The target is a type II toxin-antitoxin system death-on-curing family toxin from the Terrabacteria group.

Target sequence: MIYLSKDQILLLHDKLIERYGGSYGVRDDGLLDSAVNAPFQSFDGNDFFPTVTDKAVRLCIGLVRNHPFIDGNKRIGALALLTTLDLNKYHFRISNAELSSVILDLAAGKINDEYLLQWVMDRID

Starting nanobody, numbered sequentially along the chain: EVQLVESGGGLVQTGDSLRLSCAASGSLASNYLMAWFRQAPGKQRELVARVWSLGLIYYADFAKVRFTISRDTAKQTVYLQMSSLRPEDTAVYYCAVPQEDTAYWGQGTQVTVSS

Predicted starting complex, target first:
């Protein structure tokens, strides 16, 4: 299983700002650490979130909700989800519009963690 | 702070069933999950099953057929129904809740399956 490191997330975020605009930079490094580590939360070294899908969704939620960057938190959340699934050879059948819509609903509090996880699980092969 | 109390363990024979319970006291986040872990003698803890507050379930491969997790939201209680028990199911079973940056867990309940 292949997961994004903090340094890889920082690199991807820099590229998103370069491509789509906005301000570079981390707003809160502690909240970034929290988002990156949340997928690996465990009971005595044994994961609550054992699957790739669990971890990818948990990372996305953390980046969107913790707001660790000055700009682009929704975009890096979406990209981190797609990238983690792709790195692990999952086929995610969605349009960019569908993904953008569900991420906006997450950010607005219209859907919760469990809903997003189920939504993703229903759309992978 | 959350406190968890497991019950329902015991000594049983191969093929028997047991129902474990875990009751949580204290405040849980609205979108919480509760999990069962187990630790056999000389082995690391392993996830058995997990259920979210709205009912989304995950089972470890070894548990999918023989174990059923369920919950009673009003009582903040999770159950593990274990059937067709085998000696390799002998372990201390722990209930756990991840909340924020920590995990809360109980003292565990011993399940012993004799051949």
């Amino acid at each position: 299983m292949i997961y994004l490191s903090k340094d890889q997330i920082l690199l991807l975020h820099d590229k998103l700002i370069e491509r789509y605009g906005g301000s570079y930079g981390v707003r809160d490094d502690g909240l970034l650490d929290s988002a990156v580590n949340a997928p690996f939360q465990s009971f005595d070294g044994n994961d609550f979130f054992p699957t790739v899908t669990d971890k990818a969704v948990r990372l996305c939620i953390g980046l969107v909700r913790n707001h660790p960057f000055i700009d682009g938190n929704k975009r890096i959340g979406a990209l981190a989800l797609l990238t983690t699934l792709d790195l692990n050879k999952y086929h995610f059948r969605i349009s960019n519009a569908e993904l953008s819509s569900v991420i906006l609903d997450l950010a607005a509090g219209k859907i919760n963690d469990e809903y997003l996880l189920q939504w993703v699980m229903d759309r992978i092969d | 702070e959350v406190q968890l109390v497991e019950s329902g363990g015991g000594l049983v024979q191969t093929g028997d069933s047991l129902r474990l319970s875990c009751a949580a006291s204290g405040s849980l986040a609205s979108n919480y999950l509760m999990a069962w872990f187990r630790q056999a003698p000389g082995k690391q803890r392993e996830l058995v099953a997990r259920v979210w507050s709205l009912g989304l379930i995950y089972y470890a491969d070894f548990a999918k057929v023989r174990f059923t997790i369920s919950r009673d939201t009003a009582k903040q209680t999770v159950y593990l129904q274990m059937s067709s028990l085998r000696p390799e199911d002998t372990a201390v079973y722990y209930c756990a809740v991840p909340q924020e940056d920590t995990a809360y867990w109980g003292q565990g309940t011993q399940v012993t399956v004799s051949s």

All structures and effects here are computed, not measured, and come from comparing predicted interfaces.

The first candidate carries N31→L, L33→I and P98→S. Binder N31 hydrogen-bonds to target D113 and touches N112, while binder L33 rests on target F49 and binder P98 on target Q41 and F48. Computed binding falls sharply, and no reliable pose emerges. Leucine cannot keep the side-chain hydrogen bond and serine offers less nonpolar surface than proline, so either may contribute. The starting design remains the baseline.

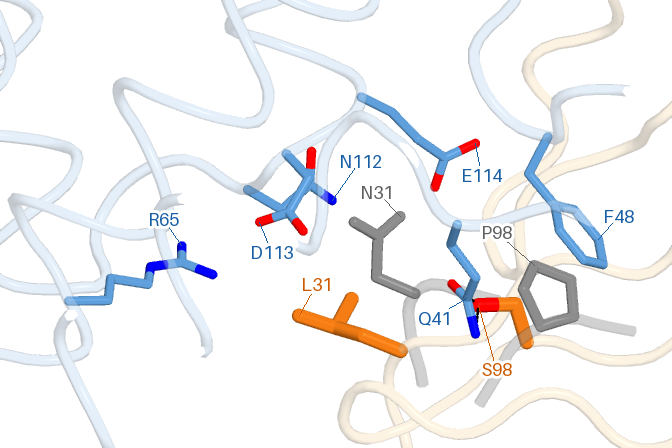
P98→S and N31→L near target Q41, F48, N112 and D113, with old side chains gray, new ones orange and target residues blue. Only one of the repeated predictions is pictured each time, with dashes for its possible hydrogen bonds; the description keeps to bonds found in a majority of the models.

The next candidate pairs A35→N with Q99→I. Binder A35 lies against target F48, and binder Q99 only grazes target Q41. The pair is predicted to impair binding severely, leaving the placement uncertain. A larger, polar amide may fit poorly where a methyl group met the ring.

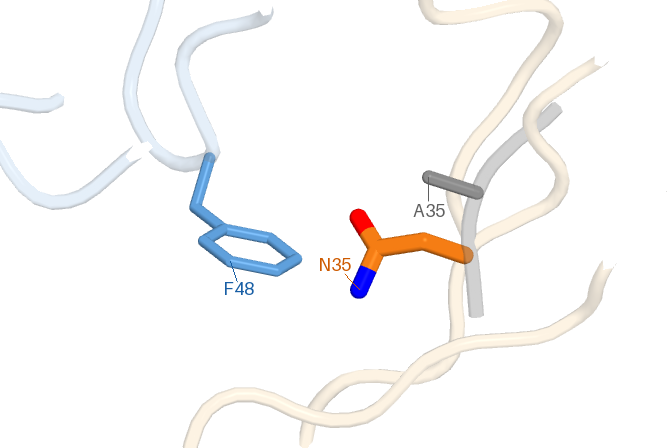
A35→N beside target F48.

L33→Q and V97→P alter the binder leucine on target F49 and a valine at the edge of target F48. Computed binding drops steeply, with no dependable pose. Glutamine may weaken a hydrophobic contact, and proline could distort the base of CDR3.

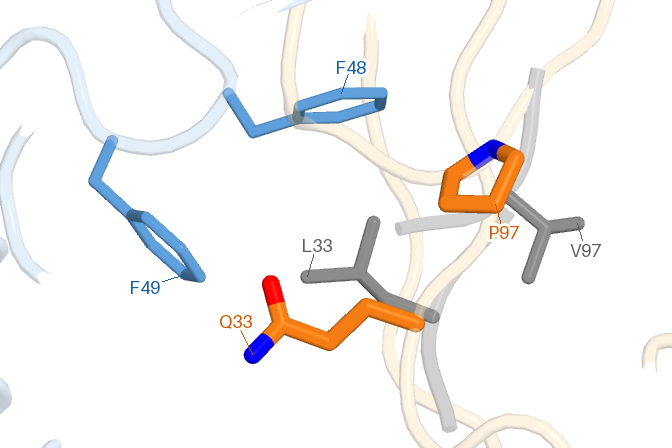
L33→Q and V97→P overlaid on the baseline pose, with target F48 and F49.

N31→L returns with R50→L and P98→Y. Besides the residues facing target D113 and the Q41/F48 patch, this replaces binder R50, which hydrogen-bonds to the target's F48 backbone and forms a salt bridge with target D54. Predicted binding is much weaker, and the pose is unresolved. The leucines forfeit polar bonds, and tyrosine may crowd the CDR3 contact.

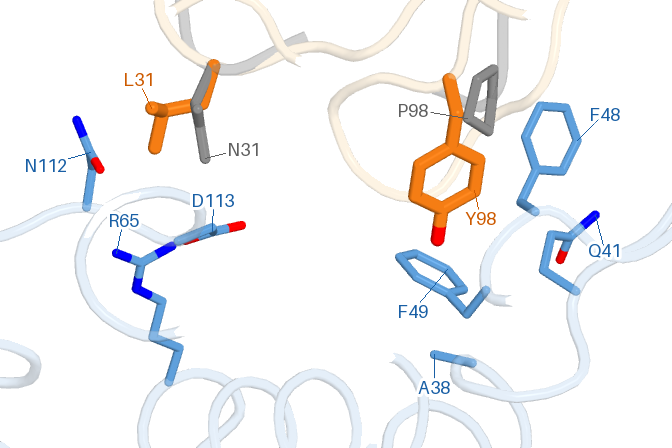
P98→Y and N31→L near target Q41, F48, N112 and D113.

Another candidate combines N31→D, R50→Q and L54→R. Binder N31 and R50 make the polar bonds just described, while binder L54 lies against target E114 and shares a backbone hydrogen bond with it. Computed binding goes up greatly, and this becomes the baseline.

Binder Q50 keeps the bond to the target's F48 backbone without the salt bridge. Binder R54 retains both E114 contacts, and its positive charge may suit that acidic neighbor, although binder D31 now sits near the like charge of target D113. Elsewhere, binder L56 reaches target M121, binder P98 meets target F43, and binder W105 hydrogen-bonds to target D44. Binder F37 and R45 lose their packing on target F43, and R45 also its packing on D44. The gain may reflect this wider resettling and cannot be assigned to one mutation.

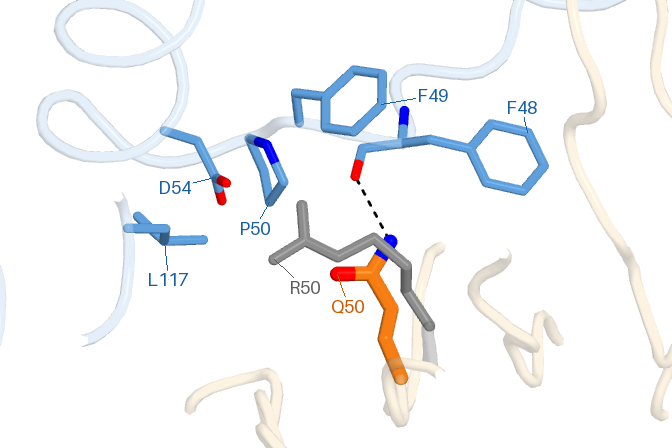
R50→Q among target F48, F49, P50 and D54.

S53→I, R54→H and A103→P come next. Binder S53 brushes target E114, binder R54 leans on it, and binder A103 contacts target F48. Together they are predicted to impair binding greatly, and no clear pose remains. A branched hydrocarbon may be unwelcome beside the glutamate, or proline may bend CDR3 away from the ring.

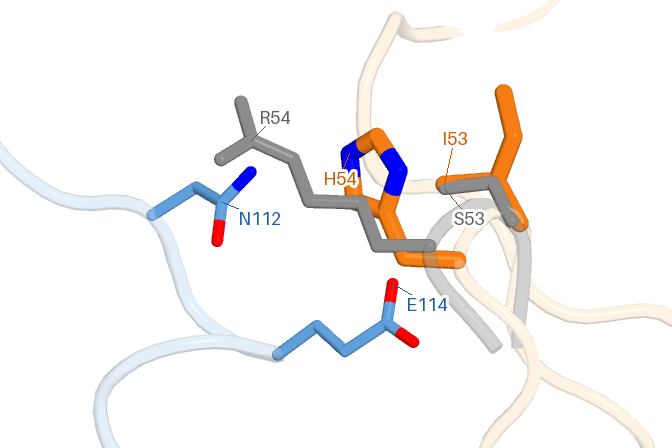
R54→H and S53→I near target N112 and E114.

The following candidate has L33→R, Q50→K and W52→A. Binder L33 covers target F49, binder Q50 bonds to the target's F48 backbone, and binder W52 spans target F49, E114 and L117. Computed binding plunges, without a trustworthy pose. Removing the indole while putting a charge at binder position 33 plausibly strips F49 of its nonpolar cover.

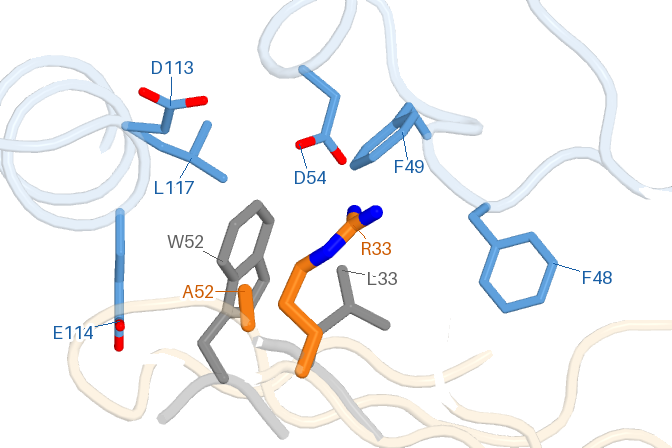
L33→R and W52→A overlaid on the baseline pose, with target F49, E114 and L117.

R54→G, G55→Y and L56→K rewrite the tip of CDR2. All three original residues make backbone hydrogen bonds with target E114, and binder L56 also lies along target E114, L117, Q118 and M121. A large loss of binding is predicted, and the pose becomes uncertain. Moving the glycine may reshape the turn that presents those bonds.

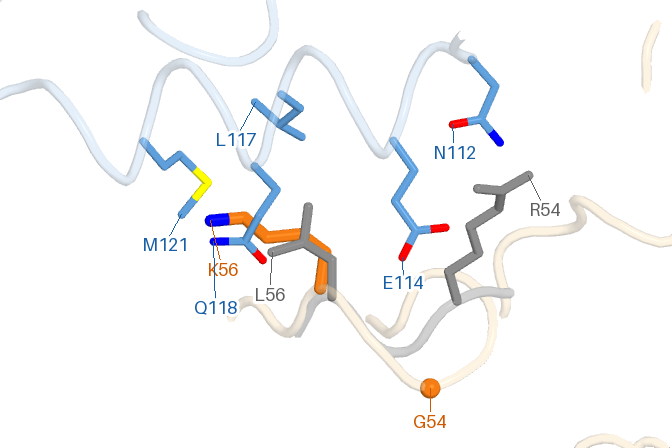
L56→K and R54→G overlaid on the baseline pose, with target E114, L117 and M121.

L33→I, L56→S and D101→E change the binder leucines on target F49 and the E114 helix, plus an aspartate marginally touching target Q41 and F43. Computed binding goes far down, with no settled placement. Serine is probably too short to reach target L117 and M121, though its effect is not isolated.

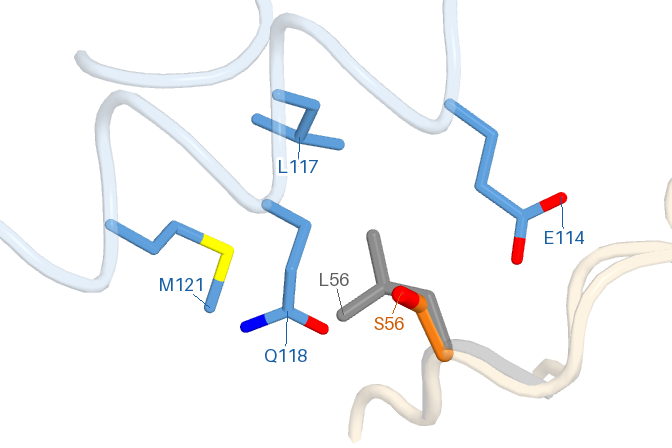
L56→S overlaid on the baseline pose, with target E114, L117, Q118 and M121.

In the next candidate, L33→Y, R54→H and P98→L replace binder residues that contact target F49, E114 and the F43/F48 pair, respectively. The set is predicted to impair binding heavily and yields no credible pose. Tyrosine may be too bulky beside F49, but histidine or leucine could also be responsible.

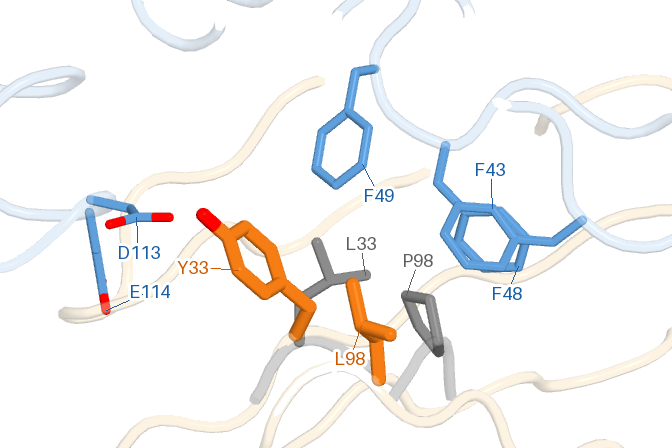
L33→Y and P98→L overlaid on the baseline pose, with target F43, F48 and F49.

R54→F, L56→I and D101→N affect two binder residues on the target's E114 helix and the peripheral aspartate near target Q41 and F43. Computed binding declines markedly, and the pose is indeterminate. Phenylalanine offers the glutamate no polar partner, while isoleucine branches nearer the backbone than leucine and may fit the helix differently.

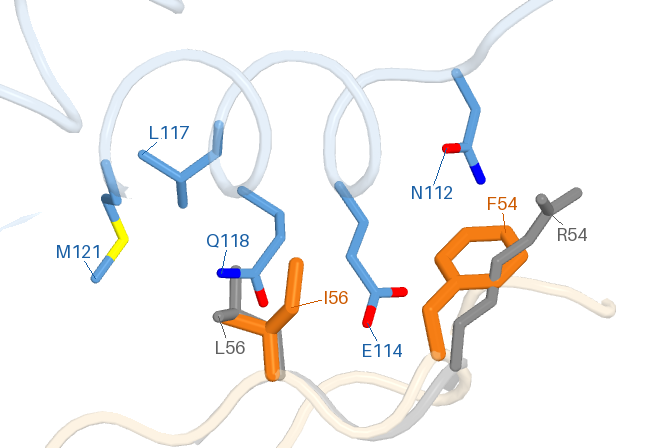
L56→I and R54→F overlaid on the baseline pose, with target E114, L117 and M121.

L56→N is then paired with A96→S, changing the binder leucine on target L117 and M121 and the alanine on target F48. Predicted binding suffers badly, with no firm pose. Both mutations put polar groups against hydrophobic side chains, a likely cost even with little change in size.

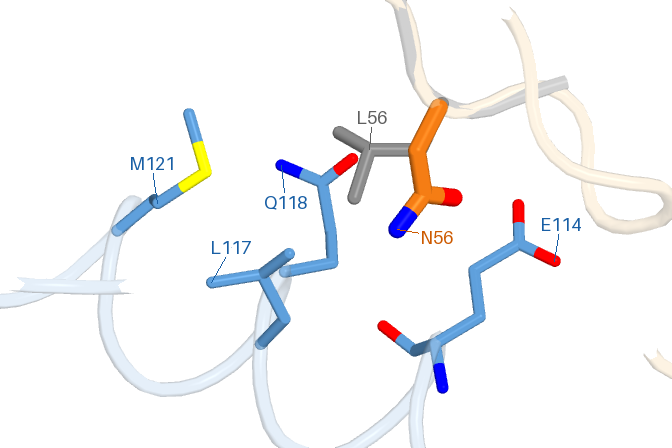
L56→N overlaid on the baseline pose, with target E114, L117 and M121.

A further candidate introduces D31→R, Q50→E and L56→V. Binder D31 is close to target D113, binder Q50 bonds to the target's F48 backbone, and binder L56 lies on the helix. Computed binding goes down steeply, and no pose is well defined. Any relief of repulsion at binder position 31 may be outweighed, since glutamate lacks the amide's hydrogen-bond donor and approaches target D54, and valine has less reach than leucine.

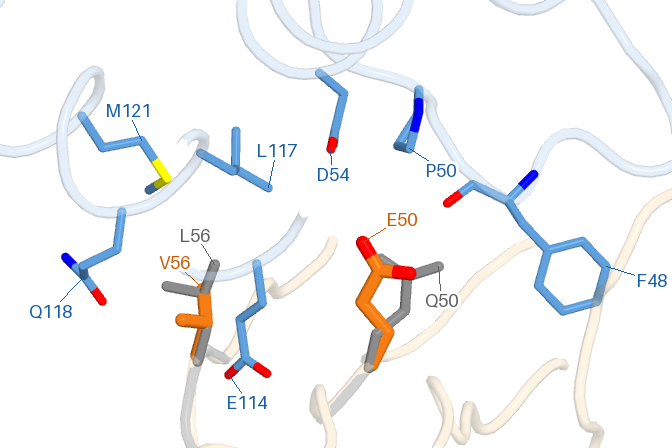
L56→V and Q50→E overlaid on the baseline pose, with target F48, D54, L117 and M121.

R54→Q and P98→L change the binder arginine on target E114 and the proline on target F43 and F48. This candidate is predicted to improve binding and becomes the baseline, retaining D31 and Q50.

Binder Q54 preserves the packing and backbone bond with E114, suggesting that a positive charge is unnecessary there. Binder L98 contacts target F49 as well as F43 and F48, and may fill this aromatic cluster better. Binder D31 now touches and hydrogen-bonds to target N112, while binder A35 loses its packing on target F48. Neither mutation is tested alone, but the earlier loss with P98→L now seems more likely to involve its companions, L33→Y and R54→H.

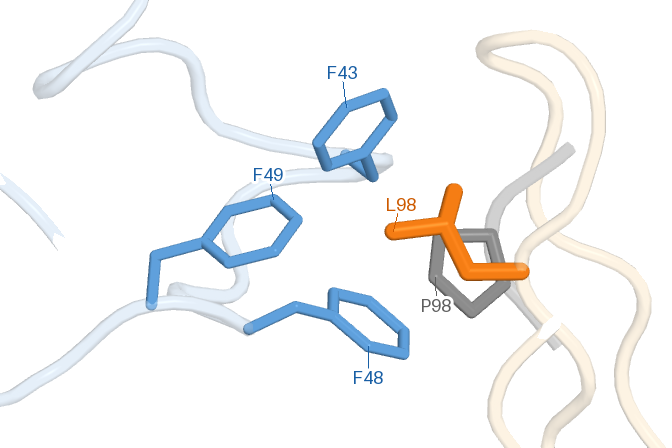
P98→L among target F43, F48 and F49.

S53→N, L56→R and Y58→T follow. In the baseline, binder S53 makes side-chain and backbone hydrogen bonds with target E114, binder L56 covers target E114, L117 and M121, and binder Y58 rests on target P50 and T51. Computed binding falls a long way, leaving the pose in doubt. Asparagine may disturb the bond geometry, while the other mutations give up a leucine and a ring suited to nonpolar packing.

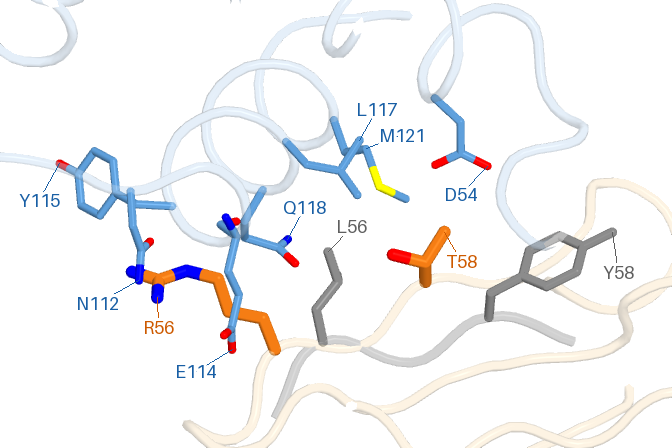
L56→R and Y58→T near target D54, E114, L117 and M121.

Another candidate brings together A35→F, W52→R and Q54→H. Binder A35 scarcely reaches target F48, binder W52 bridges target F49, E114 and L117, and binder Q54 lies on E114. These mutations are predicted to impair binding drastically, with no convincing pose. Phenylalanine may overfill its space, and arginine probably replaces the indole poorly despite the nearby acid.

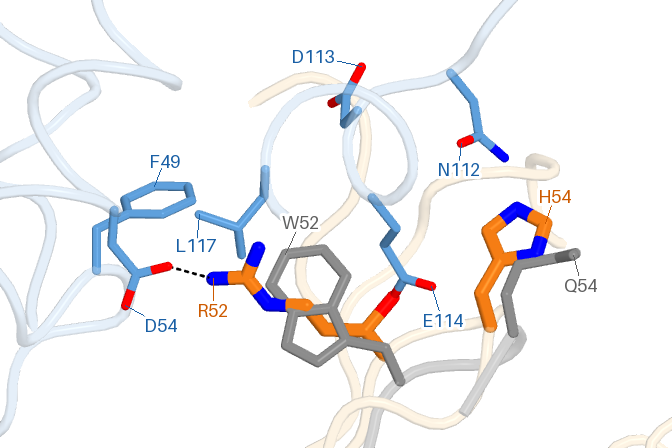
W52→R and Q54→H near target F49, D113, E114 and L117.

The best design overall carries N31→D, R50→Q, L54→Q and P98→L. Its modelled interface is confident, and its predicted binding is far better than that of the starting design.

Final sequence: EVQLVESGGGLVQTGDSLRLSCAASGSLASDYLMAWFRQAPGKQRELVAQVWSQGLIYYADFAKVRFTISRDTAKQTVYLQMSSLRPEDTAVYYCAVLQEDTAYWGQGTQVTVSS

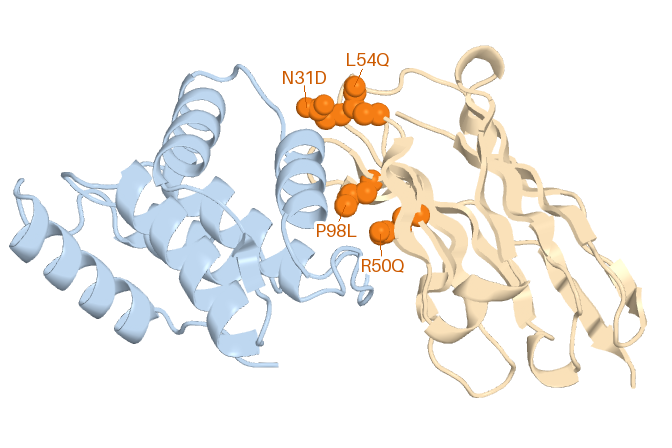
The final complex, with the target pale blue, the binder pale orange and the side chains that differ from the start as orange spheres.

The predictions favor a binder that covers the target's aromatic loop, F43, F48 and F49, with nonpolar side chains. Binder L33, F37, W52, L98 and W105 supply most of this surface, with small alanines at 96 and 103, while binder L47 and Y58 cover target P50. On the target helix, the favored arrangement is a CDR2 turn at binder positions 53 to 56 that hydrogen-bonds to E114, with W52 against target L117 and L56 against L117 and M121. A flexible polar residue, glutamine or arginine, suits binder position 54. Binder Q50 donates a bond to the target's F48 backbone, and binder D31 accepts one from target N112.

The predictions argue against replacing binder L33, W52 or L56, even conservatively for the leucines, and against polar groups at 35 or 96, histidine at 54, or new prolines in CDR3. Because every candidate combines mutations, these cautions describe recurring patterns or plausible chemistry rather than isolated effects.